# Tuning a nanobody against a Bacteroidota acyl-CoA thioesterase

The target is an acyl-CoA thioesterase from Bacteroidota, a type of enzyme that hydrolyzes the thioester bond of acyl-CoA. The site lies across several strands and their neighboring loops, where hydrophobic and charged side chains sit close together.

Target sequence: MKSEVYEKTIQVKAEHLDALQHVNNVVFLQWVQDIAGEHWLSKSNDAFNQKFYWVVLDHHIEYKGQAFLSDSIIVKTYVERNEGVRSLRVVEFFNNDKCIVKAKTNWCLIDKARQRPTRVPKEVDDMFFTDL

Starting nanobody: QVQLQESGGGLVQPGGSLRLSCAASGLTTTAYWMSWYRQAPGKERELVATTYPGIAGGQYADSVKGRFTISRDNAKNTVSLQMNSLKPEDTAVYYCNLILVVGSETEDYWGQGTQVTVSS

All structures and binding effects described here are computed predictions, not measurements. Residues are numbered sequentially along each chain, without an antibody numbering scheme. Each step mutates the current lead, the best nanobody so far.

At the start, the binder's Trp33 in CDR1 lies against target Val55, Leu57, Cys108, Ile110 and Pro117. CDR2 meets target Val55, Val56 and Gln115, while CDR3 reaches target Glu83, Val85, Arg86, Arg116, Pro117 and Arg119.

## Step 1: Tyr52Phe and Thr106Glu

Tyr52Phe in CDR2 with Thr106Glu in CDR3 is predicted to impair binding. Phenylalanine keeps contact with target Val55 and adds Tyr53 and Ile110, but it lacks the hydroxyl, and the hydrogen bond to the target's Val56 backbone disappears. Binder Glu106 still touches target Pro117, now placing a charge by a nonpolar ring. Either could be the cost, and the starting design stays.

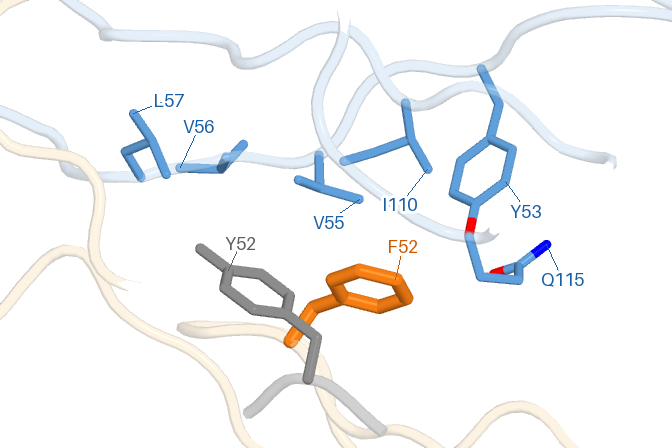
Tyr52Phe near target Tyr53, Val55 and Val56, with the old side chain gray, the new one orange and target residues blue. Each close-up shows one of several predicted models, with close polar atoms joined by dashes; some don't hold up in repeat predictions, and the text doesn't count them.

## Step 2: Ala31Thr, Thr50Ile and Tyr52Trp

Combining Ala31Thr in CDR1 with Thr50Ile and Tyr52Trp in CDR2 is computed to be unfavorable. Binder Thr31 meets target Leu57 more fully, and binder Ile50 stays against target Gln115, although binder Gln59 leaves it. The tryptophan gives up target Val55 and Val56 to contact and hydrogen-bond Tyr53. That may be a poor exchange, even with a new bond from the binder's framework Tyr37 to target Arg116.

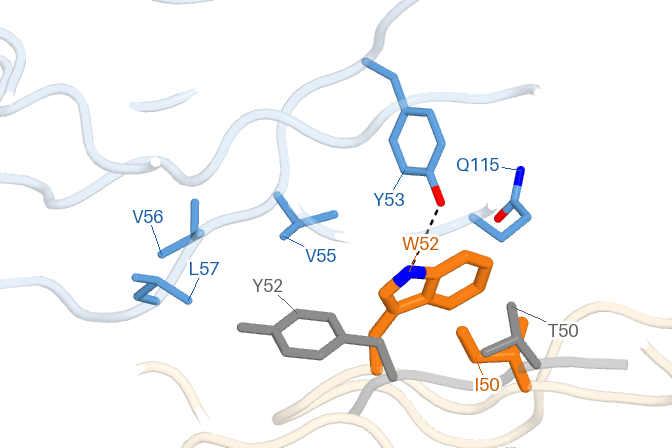
Tyr52Trp and Thr50Ile with target Tyr53, Val55, Val56 and Gln115.

## Step 3: Ile55Glu and Gly58Pro

Ile55Glu and Gly58Pro, both in CDR2, are predicted to improve binding, and the pair enters the current lead. The isoleucine rests on target Val55, whereas the glutamate only grazes target Gln33. Binder position 58 has no lasting contact either way, but binder Val101 now reaches target Leu57. Proline may stiffen the loop and glutamate may suit an exposed position, though the contacts explain little and neither mutation is tested alone.

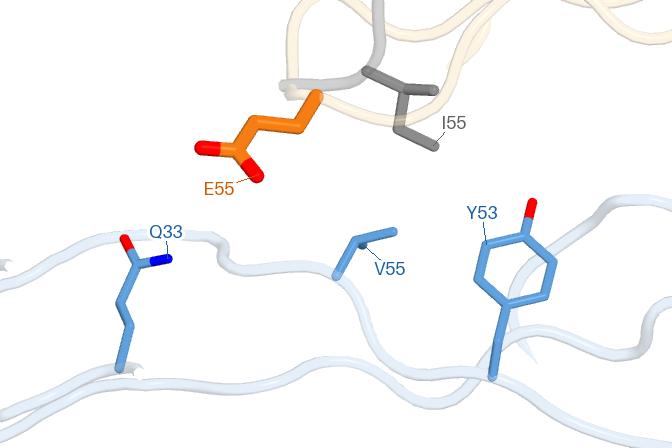
Ile55Glu with target Gln33, Tyr53 and Val55.

## Step 4: Glu55Gln and Ile99Arg

Glu55Gln together with Ile99Arg in CDR3 is computed to be unfavorable. The glutamine recovers contact with target Val55. Like the isoleucine, binder Arg99 lies against target Arg116 and Pro117, but it brings a positive charge close to that arginine. Repulsion is a plausible cause, and binder Thr106 also loses its contact with target Val85.

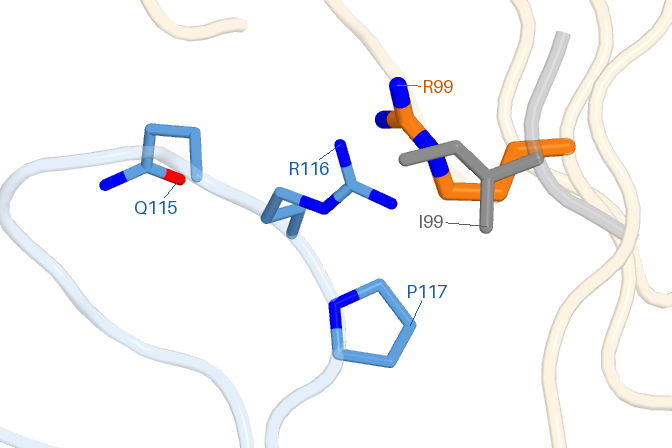
Ile99Arg beside target Gln115, Arg116 and Pro117.

## Step 5: Ile99Arg, Gly103Tyr and Thr106Phe

The CDR3 mutations Ile99Arg, Gly103Tyr and Thr106Phe are predicted to impair binding severely. The variant cannot be placed reliably on the target, so its contacts are unknown. In the current lead these positions meet target Val85, Arg86, Arg116 and Pro117, and an added positive charge plus two aromatic rings may be more than that surface accommodates.

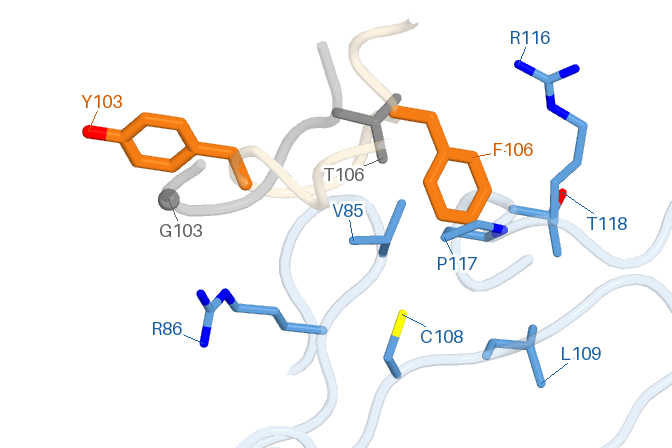
Thr106Phe and Gly103Tyr, with the variant laid onto the current lead's pose, near target Val85, Arg86 and Pro117.

## Step 6: Tyr52Gly, Gly103Val and Asp108Glu

Tyr52Gly, Gly103Val and Asp108Glu leave predicted binding about the same and are not kept. Binder Val103 preserves the backbone hydrogen bond to target Arg86, and Glu108 in CDR3 preserves the salt bridge to target Arg116. Glycine gives up the tyrosine's contacts, and binder Thr106 loses its own, while binder Val101 moves from target Leu57 to Pro117. The contacts do not explain why these losses are tolerated, but in this combination the tyrosine is dispensable.

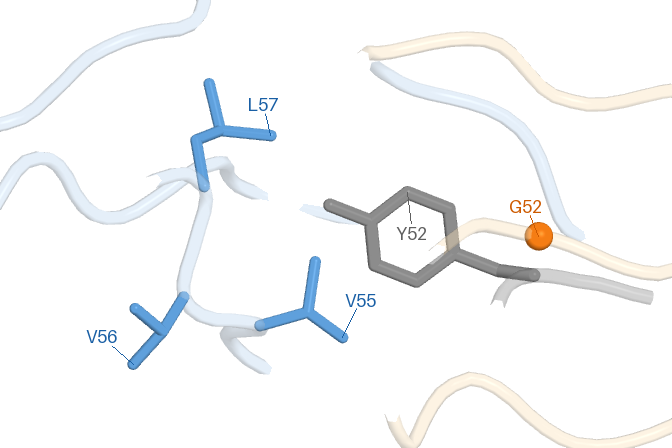
Tyr52Gly with target Val55, Val56 and Leu57.

## Step 7: Glu55Leu, Gly103Arg and Ser104Thr

The computed effect of Glu55Leu, Gly103Arg and Ser104Thr is neutral, so the current lead stands. The leucine finds target Tyr53. Binder Arg103 keeps the hydrogen bond to target Arg86, and binder Thr104 still touches target Glu83 and bonds to the Val85 backbone. Both bonds use the binder's main chain, which probably explains why they survive new side chains.

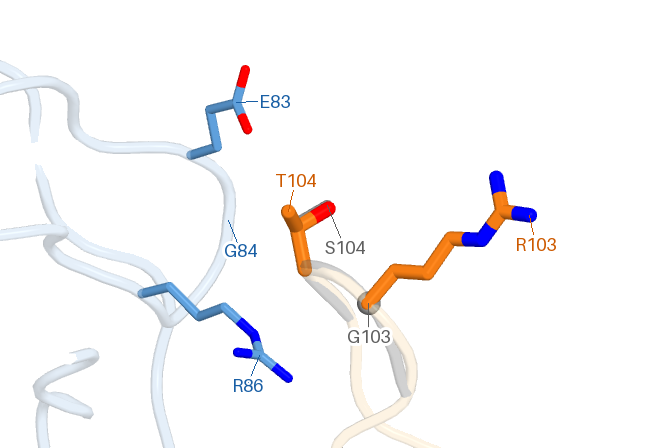
Ser104Thr and Gly103Arg near target Glu83, Gly84 and Arg86.

## Step 8: Tyr52Phe, Ile99Asn and Ser104Arg

Together, Tyr52Phe, Ile99Asn and Ser104Arg are computed to be strongly unfavorable. The phenylalanine holds no stable contact, and the small, polar asparagine only brushes target Arg116 and Pro117. Binder Arg104 retains the backbone bond but sits near the like charge of target Arg119. Several parts of the interface suffer at once, which may account for the size of the drop.

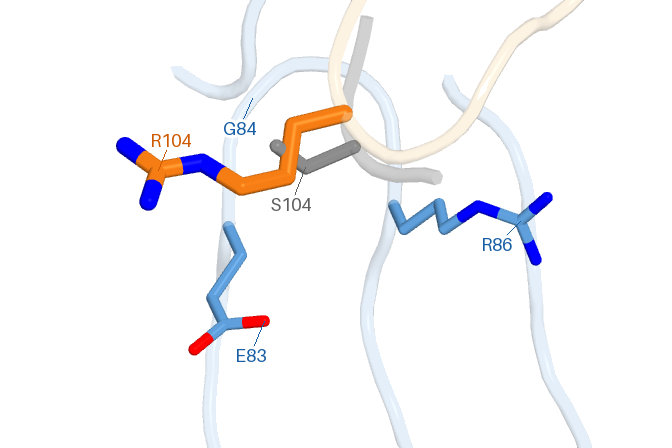
Ser104Arg with target Glu83, Gly84 and Arg86.

## Step 9: Ile99Gln and Ser104Tyr

Pairing Ile99Gln with Ser104Tyr is predicted to impair binding. Both keep the earlier contacts and add a hydrogen bond, glutamine to target Arg116 and tyrosine to target Arg81. Meanwhile binder Trp33 loses target Leu57 and Cys108, and binder Thr106 loses target Val85. Surface hydrogen bonds compete with water and may not repay the lost nonpolar contact.

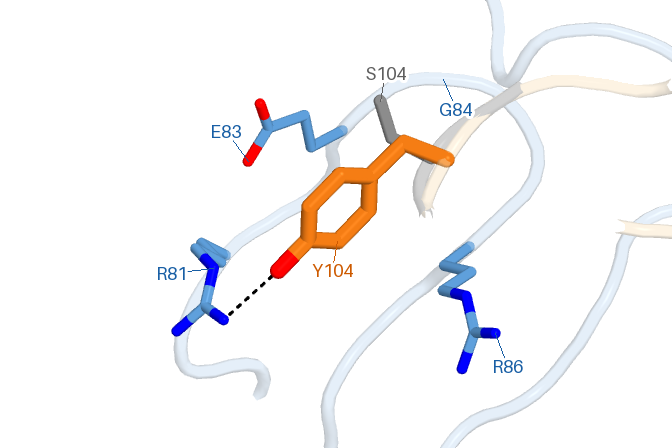
Ser104Tyr among target Arg81, Glu83 and Arg86.

## Step 10: Gly57Pro

On its own, Gly57Pro in CDR2 is computed to be unfavorable. Neither residue engages the target steadily, so the effect looks indirect. Binder Tyr52 abandons target Val55 and the Val56 backbone for hydrogen bonds to Tyr53 and Gln115, and binder Val101 loses target Leu57. In this background, proline's restricted backbone may reshape the loop and redirect the tyrosine.

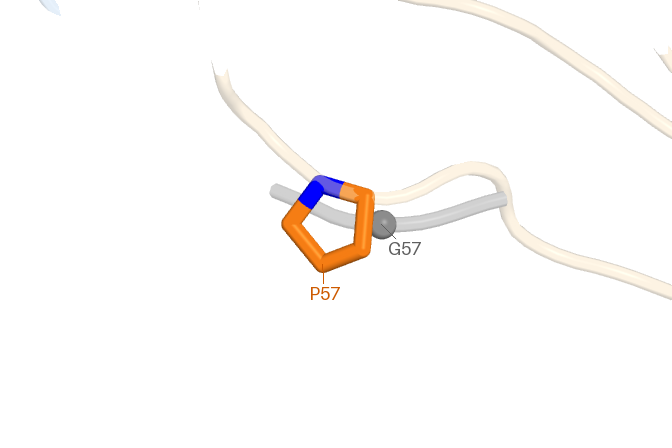
Gly57Pro, with no target residue near enough to draw.

## Step 11: Ile99Leu, Val101Arg and Gly103Ser

Ile99Leu, Val101Arg and Gly103Ser are predicted to impair binding greatly. No dependable model of the complex emerges. Binder Val101 normally rests against target Leu57, so putting a long, charged side chain on that hydrophobic spot is a reasonable suspect, but the three mutations cannot be separated here.

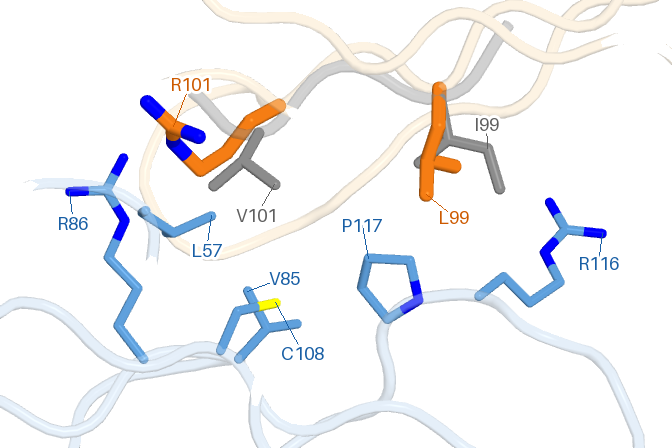
Val101Arg and Ile99Leu with target Leu57, Arg86, Arg116 and Pro117.

## Step 12: Ile99Leu and Ser104Lys

With Ile99Leu and Ser104Lys, predicted binding is essentially unchanged, and neither is adopted. Leucine covers target Arg116 and Pro117 as isoleucine does, and lysine maintains the serine's contacts with target Glu83 and Val85. A similar aliphatic side chain thus seems acceptable at binder position 99, which shifts suspicion in step 11 toward the other two mutations.

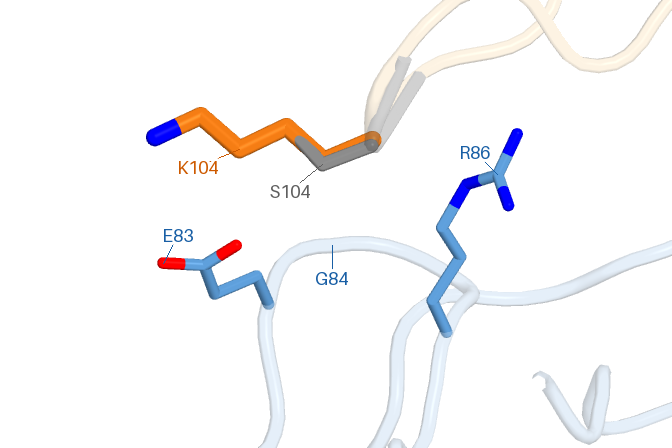
Ser104Lys near target Glu83, Gly84 and Arg86.

## Step 13: Thr29Val, Gly57Pro and Ile99Asn

Thr29Val in CDR1, joined by Gly57Pro and Ile99Asn, is computed to be unfavorable. Binder positions 29 and 57 have no persistent contact before or after, while the asparagine again scarcely reaches target Arg116 and Pro117. Lost hydrophobic contact could explain the result, but so could the proline, given step 10.

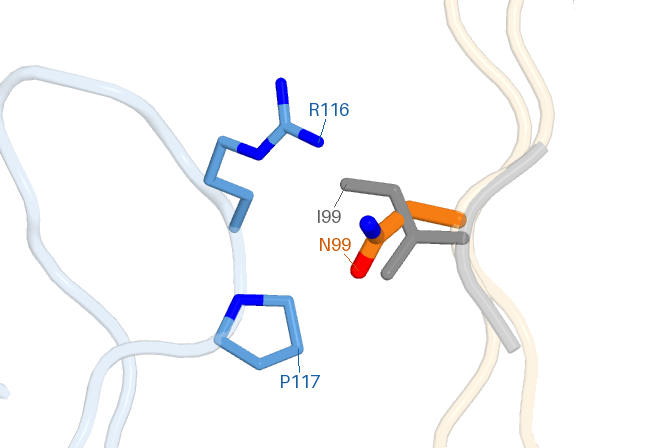
Ile99Asn with target Arg116 and Pro117.

## Step 14: Pro53Ser

The single CDR2 mutation Pro53Ser is predicted to improve binding and joins Glu55 and Pro58 in the current lead. Neither proline nor serine makes a sustained target contact, and binder Trp33 actually loses target Leu57, so the contacts offer no explanation. Serine might relax the backbone next to binder Tyr52, but that is conjecture.

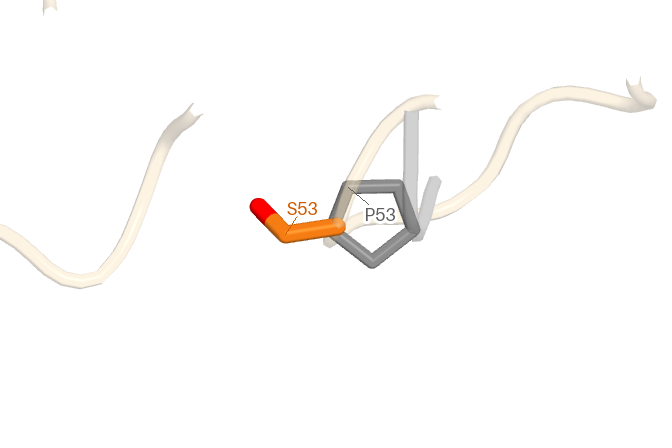
Pro53Ser, with no target residue within drawing distance.

## Step 15: Tyr52Leu

Tyr52Leu is computed to be unfavorable. Leucine leaves target Val55, lacks the hydrogen bond to Val56, and settles against Ile110, Gln115 and Arg116. Binder Trp33 in turn trades target Ile110 for Leu57. Since glycine is tolerated in step 6, the cost may reflect this rearrangement as well as the missing bond.

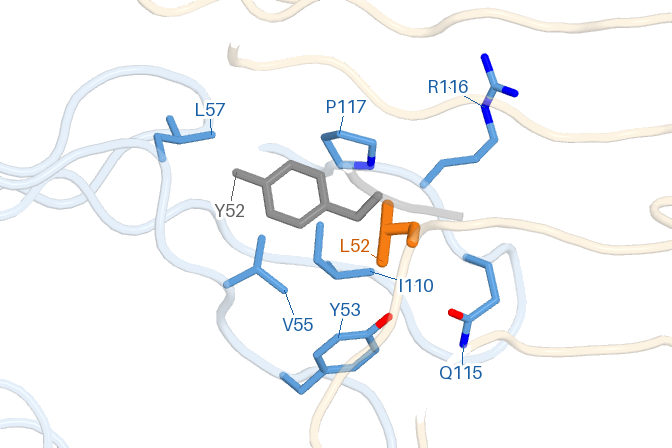
Tyr52Leu with target Val55, Ile110, Gln115 and Arg116.

## Step 16: Val102Ile

Val102Ile in CDR3 makes no appreciable difference to predicted binding and is not carried forward. Neither side chain has a regular partner on the target, so the extra carbon presumably has little to act on.

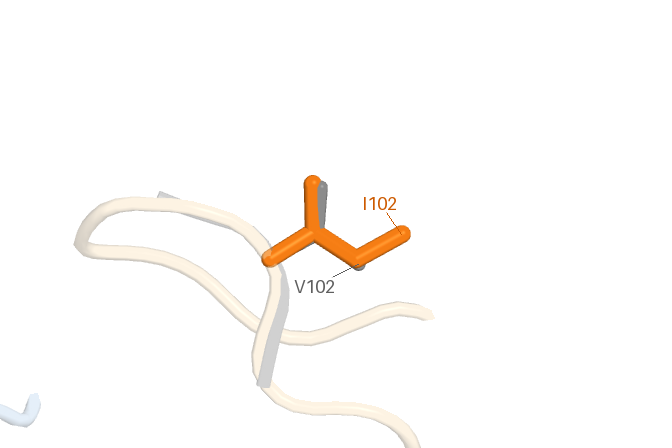
Val102Ile, with no target residue close enough to show.

## Step 17: Ile99Phe, Ser104Trp and Thr106Ile

Enlarging three CDR3 side chains through Ile99Phe, Ser104Trp and Thr106Ile is predicted to impair binding. All three keep their contacts, and the tryptophan adds target Arg81 and Arg86. No lost contact accounts for the result, though the extra bulk may strain the loop.

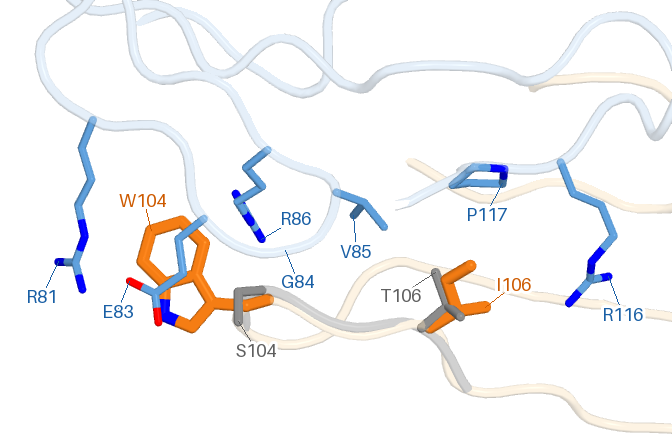
Ser104Trp and Thr106Ile with target Arg81, Glu83, Val85, Arg86 and Pro117.

## Step 18: Gly57Pro, Val101Pro and Val102Ile

The combination of Gly57Pro, Val101Pro and Val102Ile is computed to be favorable and becomes the current lead. Binder Pro101 keeps the valine's contact with target Leu57 but not that with Val85, and binder Trp33 loses target Val55. Binder positions 57 and 102 still lack lasting contacts.

In earlier backgrounds, Gly57Pro alone is computed to be unfavorable and Val102Ile neutral. This hints that Pro101 helps, perhaps by fixing the shape of CDR3, but it is never isolated and the mutations may depend on each other.

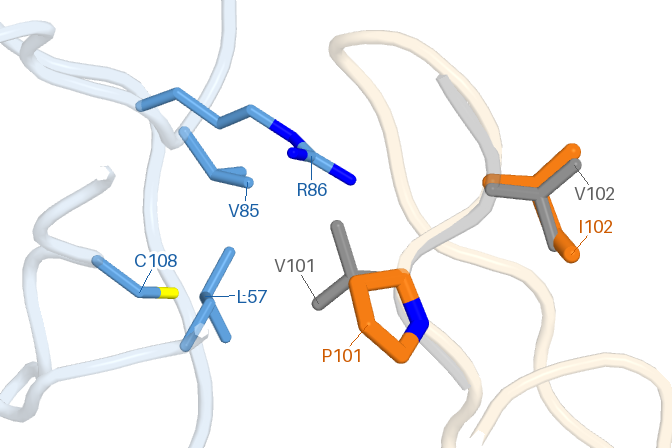
Val101Pro and Val102Ile with target Leu57, Val85, Arg86 and Cys108.

## The final design

The best design is the product of step 18, carrying Pro53Ser, Ile55Glu, Gly57Pro, Gly58Pro, Val101Pro and Val102Ile. It is predicted to bind far better than the starting nanobody, and its interface is modelled with confidence. Of the mutated residues, only Pro101 contacts the target steadily, which suggests that much of the gain comes from loop conformation.

Final sequence: QVQLQESGGGLVQPGGSLRLSCAASGLTTTAYWMSWYRQAPGKERELVATTYSGEAPPQYADSVKGRFTISRDNAKNTVSLQMNSLKPEDTAVYYCNLILPIGSETEDYWGQGTQVTVSS

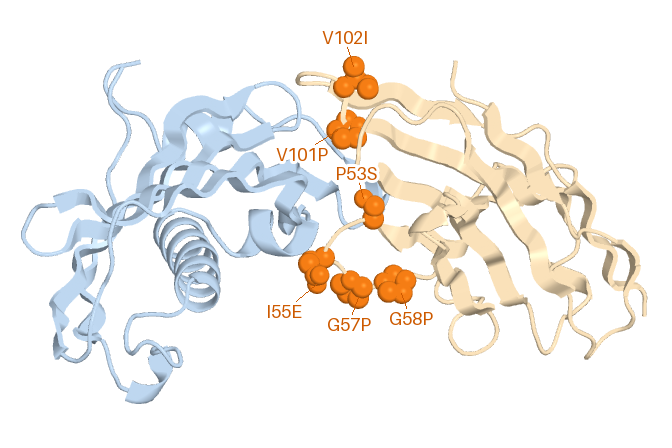
The final complex, with the target pale blue, the binder pale orange and the side chains that differ from the start as orange spheres.

## What this target wants from a binder

The predictions favor a hydrophobic center, with binder Trp33 against target Cys108, Ile110 and Pro117, and a compact nonpolar residue at binder position 101 against target Leu57. At binder position 99, isoleucine or leucine suits target Arg116 and Pro117. Every variant with a polar, charged or aromatic residue there fares worse, though always alongside other mutations. Tyrosine is the best-supported choice at binder position 52, where it meets target Val55 and bonds to the Val56 backbone.

Around this center, the favored models keep salt bridges from binder Glu105 to target Arg119 and from binder Asp108 to target Arg116, which also bonds to binder Tyr37. Binder Leu47, Thr50 and Gln59 surround target Gln115, and binder Thr106 lies on target Val85 and Pro117. Binder positions 103 and 104 bond through their backbones, so glycine and serine suffice, although several replacements are tolerated.

The predictions argue against positive charge close to target Arg116 or Arg119 and against added aromatic bulk in CDR3. They favor keeping the central contacts while adjusting the loops that present them, with each proline judged in the context of the rest of the sequence.